Our target comes from histones H3 and H4, and its sequence is: MSVELPFAPVDTIIRRNAGNLRVSSEATEALTRRIQEQGAERAVGAAERATGDGRKTLMPEDFGVETVPDPDALELPIAPVDRIARLDIKDYRVSMDARIALASLLEAEADTVAAAAAMLARHAGRRTVKGEDIELYDELGPYFE

We start from this minibinder of 78 residues: MSEEERKEYRKKVKEALYKLVEMLQDAGYNEEQIKDAAIDFFLLMFRRNPNFSGSKEELEELLNEVLKELKEEREKEQ

Predicted structure:
Amino acid sequence: MSVELPFAPVDTIIRRNAGNLRVSSEATEALTRRIQEQGAERAVGAAERATGDGRKTLMPEDFGVETVPDPDALELPIAPVDRIARLDIKDYRVSMDARIALASLLEAEADTVAAAAAMLARHAGRRTVKGEDIELYDELGPYFE
Amino acid sequence: MSEEERKEYRKKVKEALYKLVEMLQDAGYNEEQIKDAAIDFFLLMFRRNPNFSGSKEELEELLNEVLKELKEEREKEQ
């Protein structure tokens, strides 16, 4: 999977959940990869829903989003999210509101993962969020779906 | 929620706790750290996922069951 999402906004998301903990580059890389994987997967699901409605344009409801937030409130940039959405689908348009909706979902999940990782680091008595803290969340994902 | 659905939900949560406790043990967390981390982790997940819910009390009961069962398994292997 190509890296479409810049690391800087992901690093910012982790830092805002980490308090005074340090954030390793491996943690930023791990969360970036997770965000891209989740974005591509959600877009495939959204495309299936659009096709079921006879549409070739993805809309926010295809992602389960009723209210599209102001994109200026998001840390994740919209253009990379659009490129992520297109990785595993073909011949679909992605509306601007759908891109914003997906970015909002991915950012909310990224905040949750970062908060969990920071909490784990603190309970271990560490001062740094490691990639392993991010990856632990991935191992438990199936149990929360 | 039916009684059968509630039992299945508790089973899923307990399985997740088993996995988490084992991962924390492998990462070198001691028992006190595991108890605190597992509870906080699941409460975070419950808060952040509207399809999942549970009280701290129920979670503590399940965690204590998991820790007891793991201790008993270790004693049988000795």

The site is a largely helical surface near the target's C-terminus. Every residue we meet numbered above 100 belongs to the target, and the rest to the binder. The binder's first helix lies along target Leu136, Glu139, Leu140 and Tyr143. Its second helix covers Ala116, Met119 and Leu120, reaching His123 at one end and Thr112 and Phe144 at the other.

Every structure and every verdict on binding here is computed rather than measured. Each round edits the running best, and its edits are kept only if the prediction improves.

We begin with Leu24 to Thr, Asp40 to Glu and Leu44 to Phe. With these edits, binding is expected to increase relative to the starting design. On the second helix, Leu44 rests against target Ala116, whereas the broader Phe also covers Thr112, Ala115 and Met119. Glu40 keeps the hydrogen bond to His123 and now packs against it too, while position 24 stays marginal. Extra buried surface is a plausible reason, though no edit is isolated. All three carry forward.

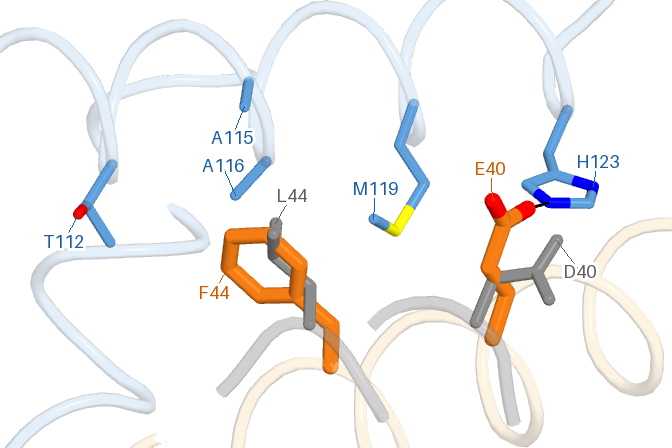
Leu44 to Phe and Asp40 to Glu, with old side chains gray, new ones orange, and target residues, including Ala116, Met119 and His123, blue. These views use one predicted model apiece and draw its polar contacts as dashes; the discussion ignores those that don't recur across predictions.

Round two tries Tyr29 to Leu, Gln33 to Arg, Glu40 to Met and Phe41 to Tyr. The result is a large predicted loss of affinity. No reliable complex emerges, so we can reason only from the old contacts. Tyr29, Gln33 and Glu40 all form hydrogen bonds at or around target His123, and Phe41 sits in a hydrophobic patch that may not welcome a hydroxyl.

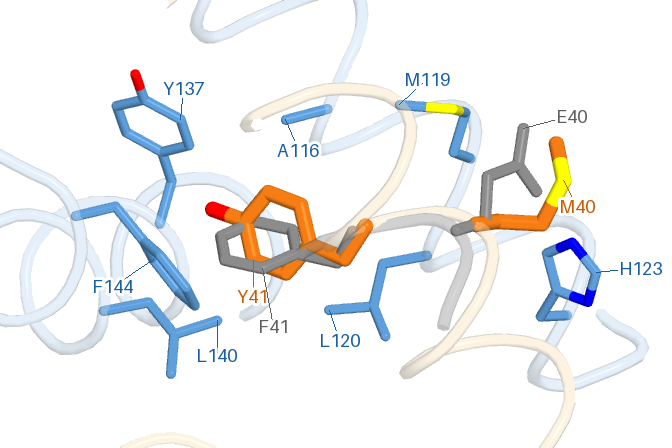
Phe41 to Tyr and Glu40 to Met, with target Met119, Leu120, His123 and Tyr137.

Next come Ala37 to Gln, Phe41 to Gln and Phe52 to Val. Predicted affinity declines sharply, and the binder cannot be placed with confidence. Phe41 lies against target Ala116, Met119, Leu120, Tyr137 and Leu140, where a polar amide is probably a poor substitute. A longer side chain at 37 might also crowd His123.

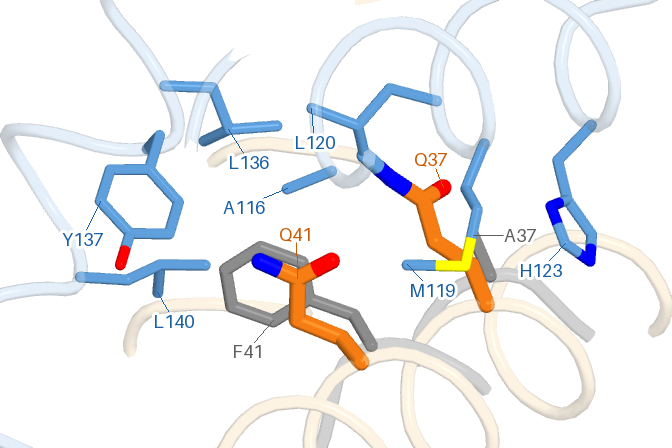
Phe41 to Gln and Ala37 to Gln, with target Leu120, His123 and Leu140.

In round four, Asp36 to Asn, Phe42 to Gln and Phe52 to Ile are expected to lower affinity greatly. The binding mode becomes uncertain. Asp36 only grazes target His123, but both phenylalanines pack against Phe144, so thinning the hydrophobic cover around that ring is a likely cost.

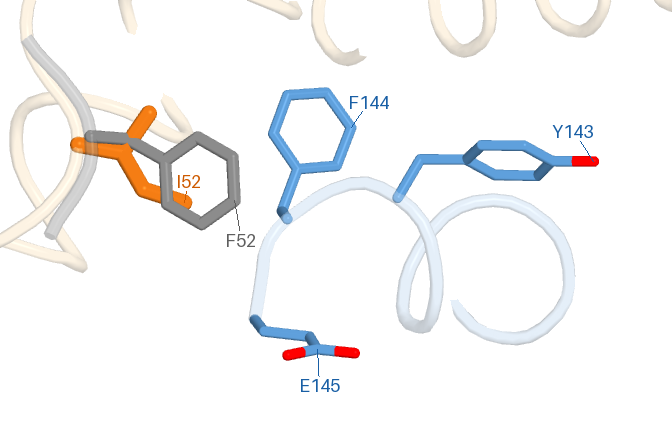
Phe52 to Ile, with target Tyr143, Phe144 and Glu145.

Now consider Lys19 to Gly, Asp36 to Asn, Met45 to Lys and Arg48 to Glu. Binding is expected to fall far below the running best, with no dependable structure to inspect. Glycine removes a side chain that lies along target Glu139, Leu140 and Tyr143, and may loosen the first helix. Lys45 would bring a charge to where methionine meets the rings of Tyr137 and Phe144.

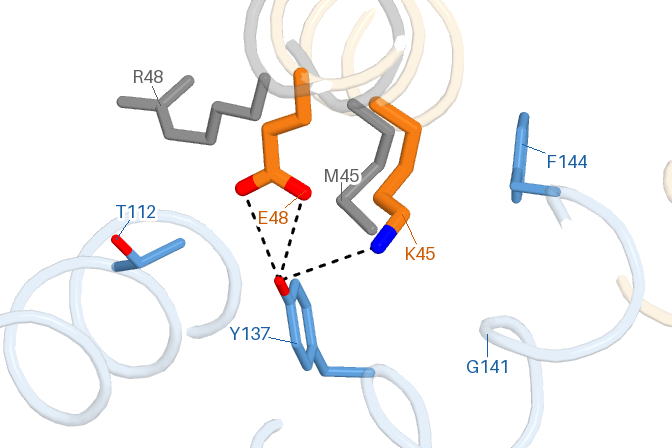
Met45 to Lys and Arg48 to Glu, with target Thr112, Tyr137 and Phe144.

Round six, with Ala16 to Tyr, Tyr29 to Arg, Ala37 to Ser and Met45 to Ile, gives a predicted affinity loss. The binder shifts on the target. Where Ala16 meets Tyr143, Tyr16 instead reaches Leu136, Glu139 and Leu140. Arg29 hydrogen-bonds to the backbone of Arg122 and His123 in place of Leu120, and Ser37 bonds to His123. But Lys19 and Leu20 both leave Leu140, so the new polar contacts seem not to repay the disturbed packing.

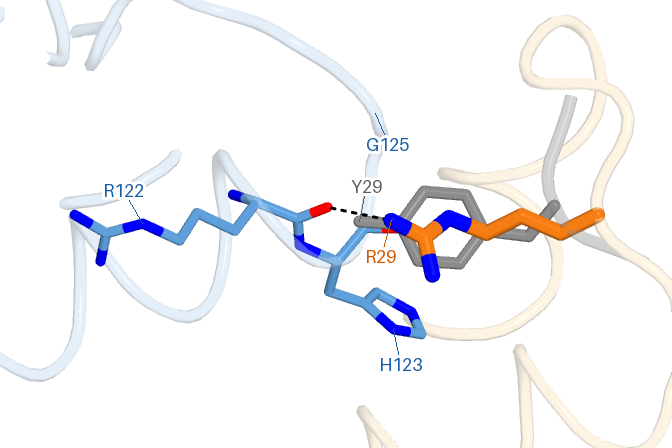
Tyr29 to Arg near target Arg122 and His123, with the old binder laid onto the new pose.

For Gln33 to Asp, Asp36 to Gly, Glu40 to Arg and Arg48 to Leu, modelled affinity drops steeply, and no convincing arrangement is found. In the running best, Gln33 hydrogen-bonds to the backbone of target His123 and Ala124, and Glu40 to His123. The shorter Asp and the positively charged Arg may be unable to stand in for them.

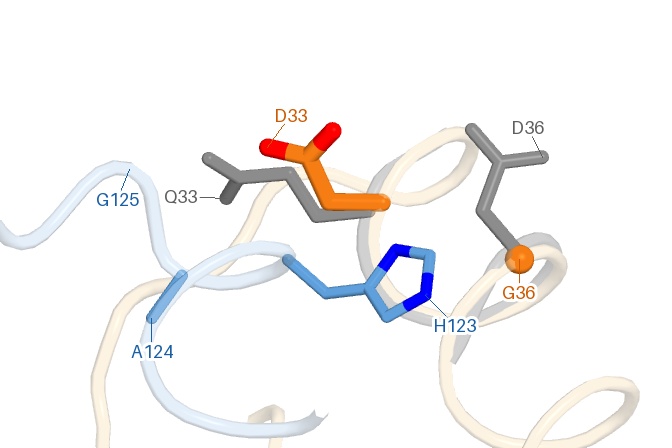
Gln33 to Asp and Asp36 to Gly near target His123 and Ala124, with the variant laid onto the earlier pose.

In round eight, Phe41 to Leu, Phe42 to Met and Arg48 to Tyr are expected to lower affinity. Met42 still meets target Phe144, and Tyr48 still meets Thr112. Leu41 keeps Leu120 and Leu140 but no longer reaches Ala116, Met119 or Tyr137. That suggests size matters at 41 as well as hydrophobicity, although binder Asn49 also loses its hydrogen bond to the backbone of Phe144.

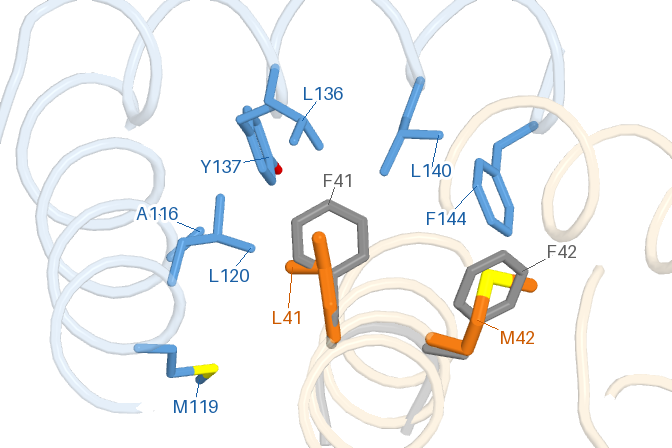
Phe41 to Leu and Phe42 to Met, with target Leu120, Leu140 and Phe144.

Once we change Met23 to Thr, Tyr29 to Met and Met45 to Gln, binding is expected to decrease greatly. Each new residue does just part of the old job. Thr23 keeps target Leu136 but loses Glu139, and Gln45 keeps Phe144 but loses Tyr137. Met29 still lies against His123 and Ala124, but has no hydroxyl to bond with the backbone of Leu120. These losses probably add up.

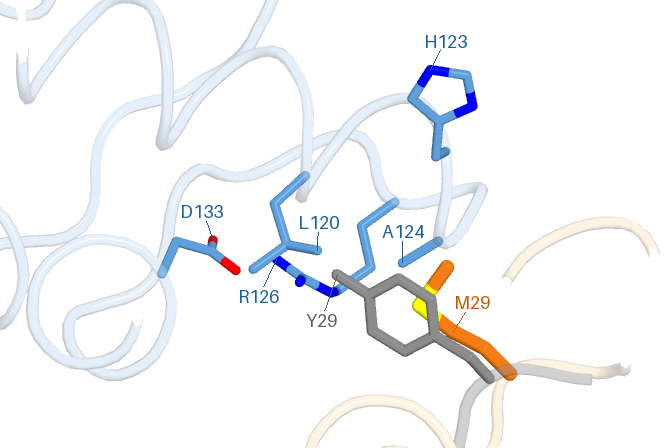
Tyr29 to Met, with target Leu120, His123 and Ala124.

Round ten brings Lys19 to Pro, Tyr29 to Thr, Phe42 to Lys and Phe52 to Trp, for a large predicted loss. We have no trustworthy complex, but several suspects. Proline tends to break helices, threonine is probably too short to reach the backbone of target Leu120, and lysine puts a charge in the hydrophobic cluster around Phe144.

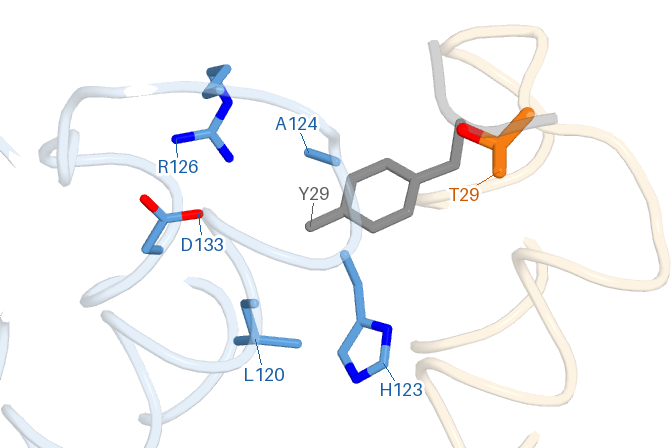
Tyr29 to Thr near target Leu120, His123 and Ala124, with the variant laid onto the earlier pose.

With Met23 to Ile, Phe41 to Ile, Arg48 to Gln and Phe52 to Ala, computed affinity declines. Ile41 picks up target Leu136 but gives up Ala116, Tyr137 and Leu140. Ile23 loses Leu136, and Ala52 hardly reaches Phe144. Binder Tyr29 gains a hydrogen bond to Arg126, apparently too little to offset the thinner packing.

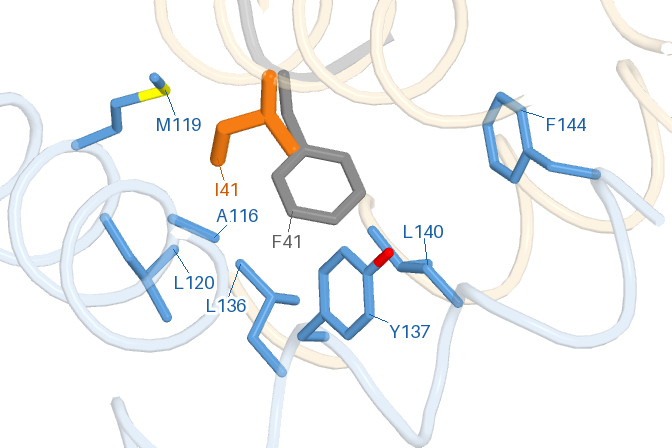
Phe41 to Ile, with target Met119, Leu120, Leu136 and Tyr137.

In round twelve, Glu40 to Ser, Phe42 to Leu and Phe44 to Asn are expected to weaken binding severely. The binder's placement is unresolved. Small polar residues at 40 and 44 would likely uncover the target helix from Thr112 to Met119 and put the hydrogen bond with His123 out of reach.

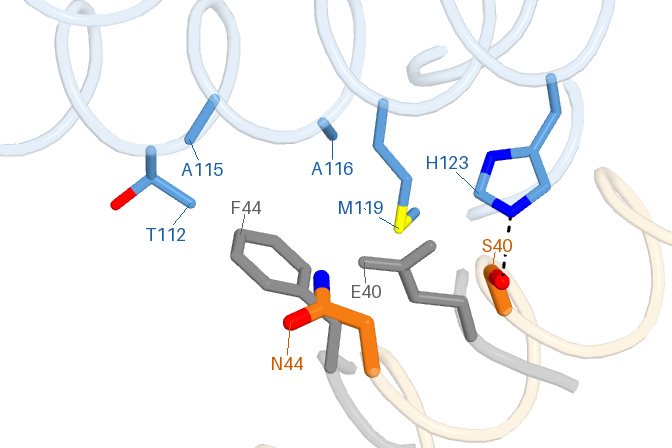
Phe44 to Asn and Glu40 to Ser, with target Thr112, Ala116, Met119 and His123.

We turn to Ala16 to Tyr, Leu20 to Ile, Gln33 to Phe and Phe42 to Lys. Binding is expected to be far weaker than in the running best, and the new contacts cannot be read reliably. A phenyl ring at 33 cannot reproduce glutamine's hydrogen bonds to the target backbone, and Lys42 again takes an aromatic partner from Phe144. Either could contribute.

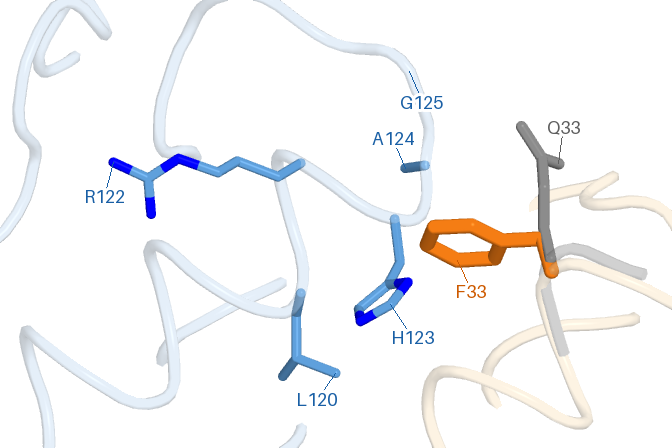
Gln33 to Phe near target His123 and Ala124, with the variant laid onto the earlier pose.

Round fourteen combines Tyr29 to Glu, Asp36 to Pro and Glu40 to Arg, and yields a heavy predicted loss. Neither Glu29 nor Pro36 holds a lasting contact, and Arg40 only brushes target Met119 and Arg122. Even the unedited Gln33 loses its hydrogen bonds to His123 and Ala124. This end of the interface seems to come apart, perhaps helped by proline distorting the second helix.

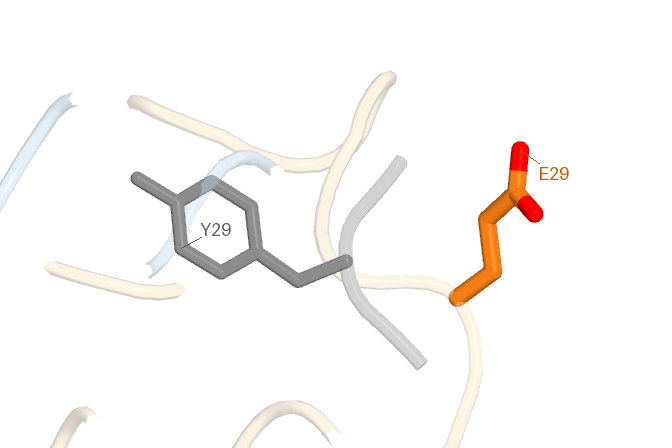
Tyr29 to Glu, with the old binder laid onto the new pose and no target residue close enough to draw.

For Met23 to Phe, Asp36 to Gln, Glu40 to Trp and Phe42 to Tyr, predicted affinity falls a long way, leaving no credible docked structure. Flexible Met23 fits against target Leu136 and Glu139, and Glu40 bonds to His123. Bulky rings may suit those places poorly, but the contacts cannot settle the cause.

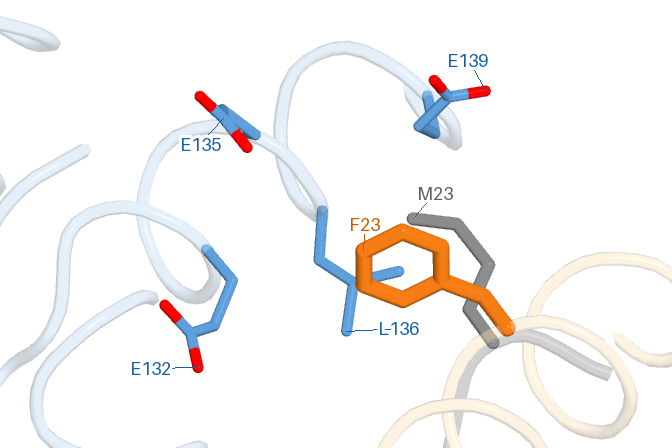
Met23 to Phe, with target Glu132, Glu135, Leu136 and Glu139.

In round sixteen, Glu40 to Asp, Arg48 to Glu and Asn49 to Gly are expected to lower affinity greatly. Asp40 preserves the contacts with target Met119 and His123, which points us to the other end. There Glu48 scarcely reaches Thr112, Gly49 loses the hydrogen bond to the backbone of Phe144, and binder Phe52 comes off that residue too. A looser binder loop may be responsible.

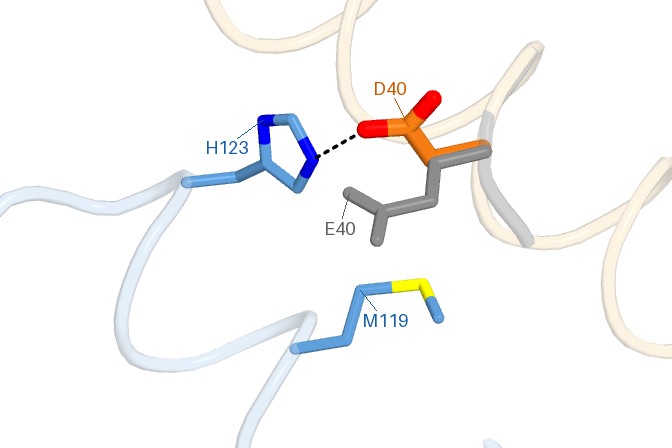
Glu40 to Asp, with target Met119 and His123.

Now take Leu20 to Phe, Ala27 to Met, Asn51 to His and Phe52 to Leu. Binding is expected to increase relative to the running best. On the first helix, Phe20 adds target Leu120 and Leu136 to the old contact with Leu140, and Met27 packs against Glu132 and Leu136, where alanine only grazes Glu132. In the loop, position 51 goes from no lasting contact to bonding with the backbone of Phe144 and touching Glu145, while Leu52 stays against Phe144. The gain may be shared among these edits, and all four carry forward.

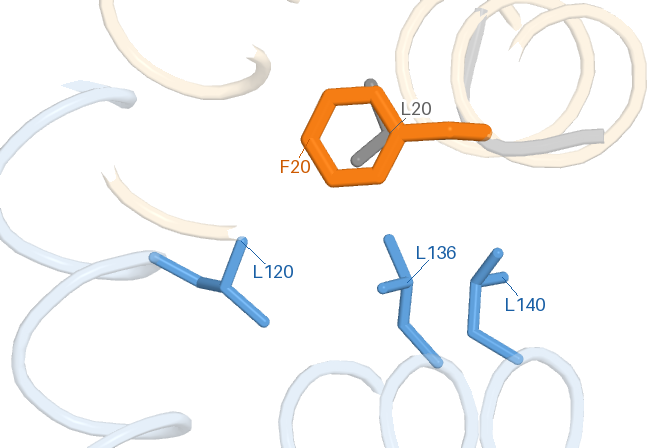
Leu20 to Phe, with target Leu120, Leu136 and Leu140.

Round eighteen tries Tyr29 to Ile, Ala37 to Glu, Glu40 to Gly and Phe44 to Asn. The prediction is a large affinity loss, with no well-defined complex. The edits remove side chains that hydrogen-bond to target Leu120 and His123, along with the ring covering Ala115 and Ala116, which probably undermines the grip along that whole target helix.

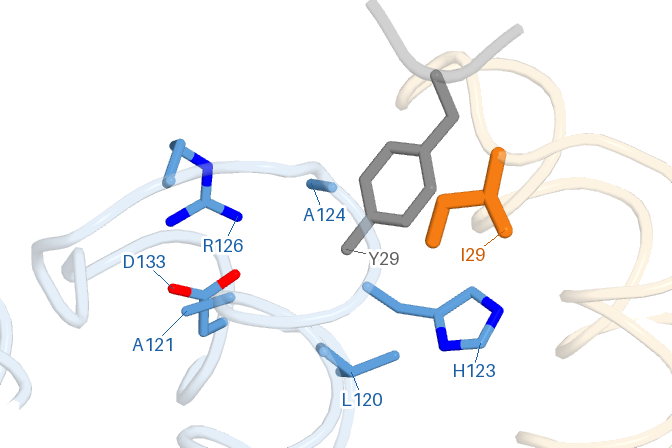
Tyr29 to Ile, with target Leu120, His123 and Ala124.

The best design overall is therefore the one from round seventeen: MSEEERKEYRKKVKEALYKFVEMTQDMGYNEEQIKDAAIEFFLFMFRRNPHLSGSKEELEELLNEVLKELKEEREKEQ

It carries Leu20 to Phe, Leu24 to Thr, Ala27 to Met, Asp40 to Glu, Leu44 to Phe, Asn51 to His and Phe52 to Leu. Its interface is modelled with confidence, and its predicted binding is far better than at the start.

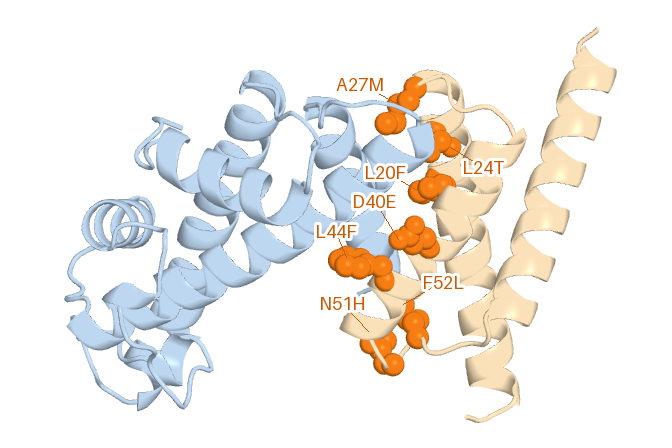
The whole final complex, with the target pale blue, the binder pale orange and side chains that differ from the start as orange spheres.

So what does this target want? Because the edits come in groups, what we say of single positions is inference. The predictions favor broad hydrophobic coverage in the middle: Phe at binder positions 20, 41 and 44 over target Ala116, Met119, Leu120, Leu136 and Leu140, with flexible Met at 23, 27 and 45 alongside. Around target His123, they favor hydrogen bonds from Tyr29, Gln33 and an acidic residue at 40, with a small Ala at 37. Around target Phe144, they favor a nonpolar cluster of Phe42, Met45, Phe46 and Leu or Phe at 52, plus a loop residue such as His51 that can bond to the backbone. Arg48 covers Thr112 nearby.

They disfavor variants that make the central aromatics smaller or more polar, put charges at 42 or 45, replace Tyr29, or bring proline or glycine into the contacting helices. Above all, the predictions favor extending the packing while keeping hydrogen bonds at both ends of the site.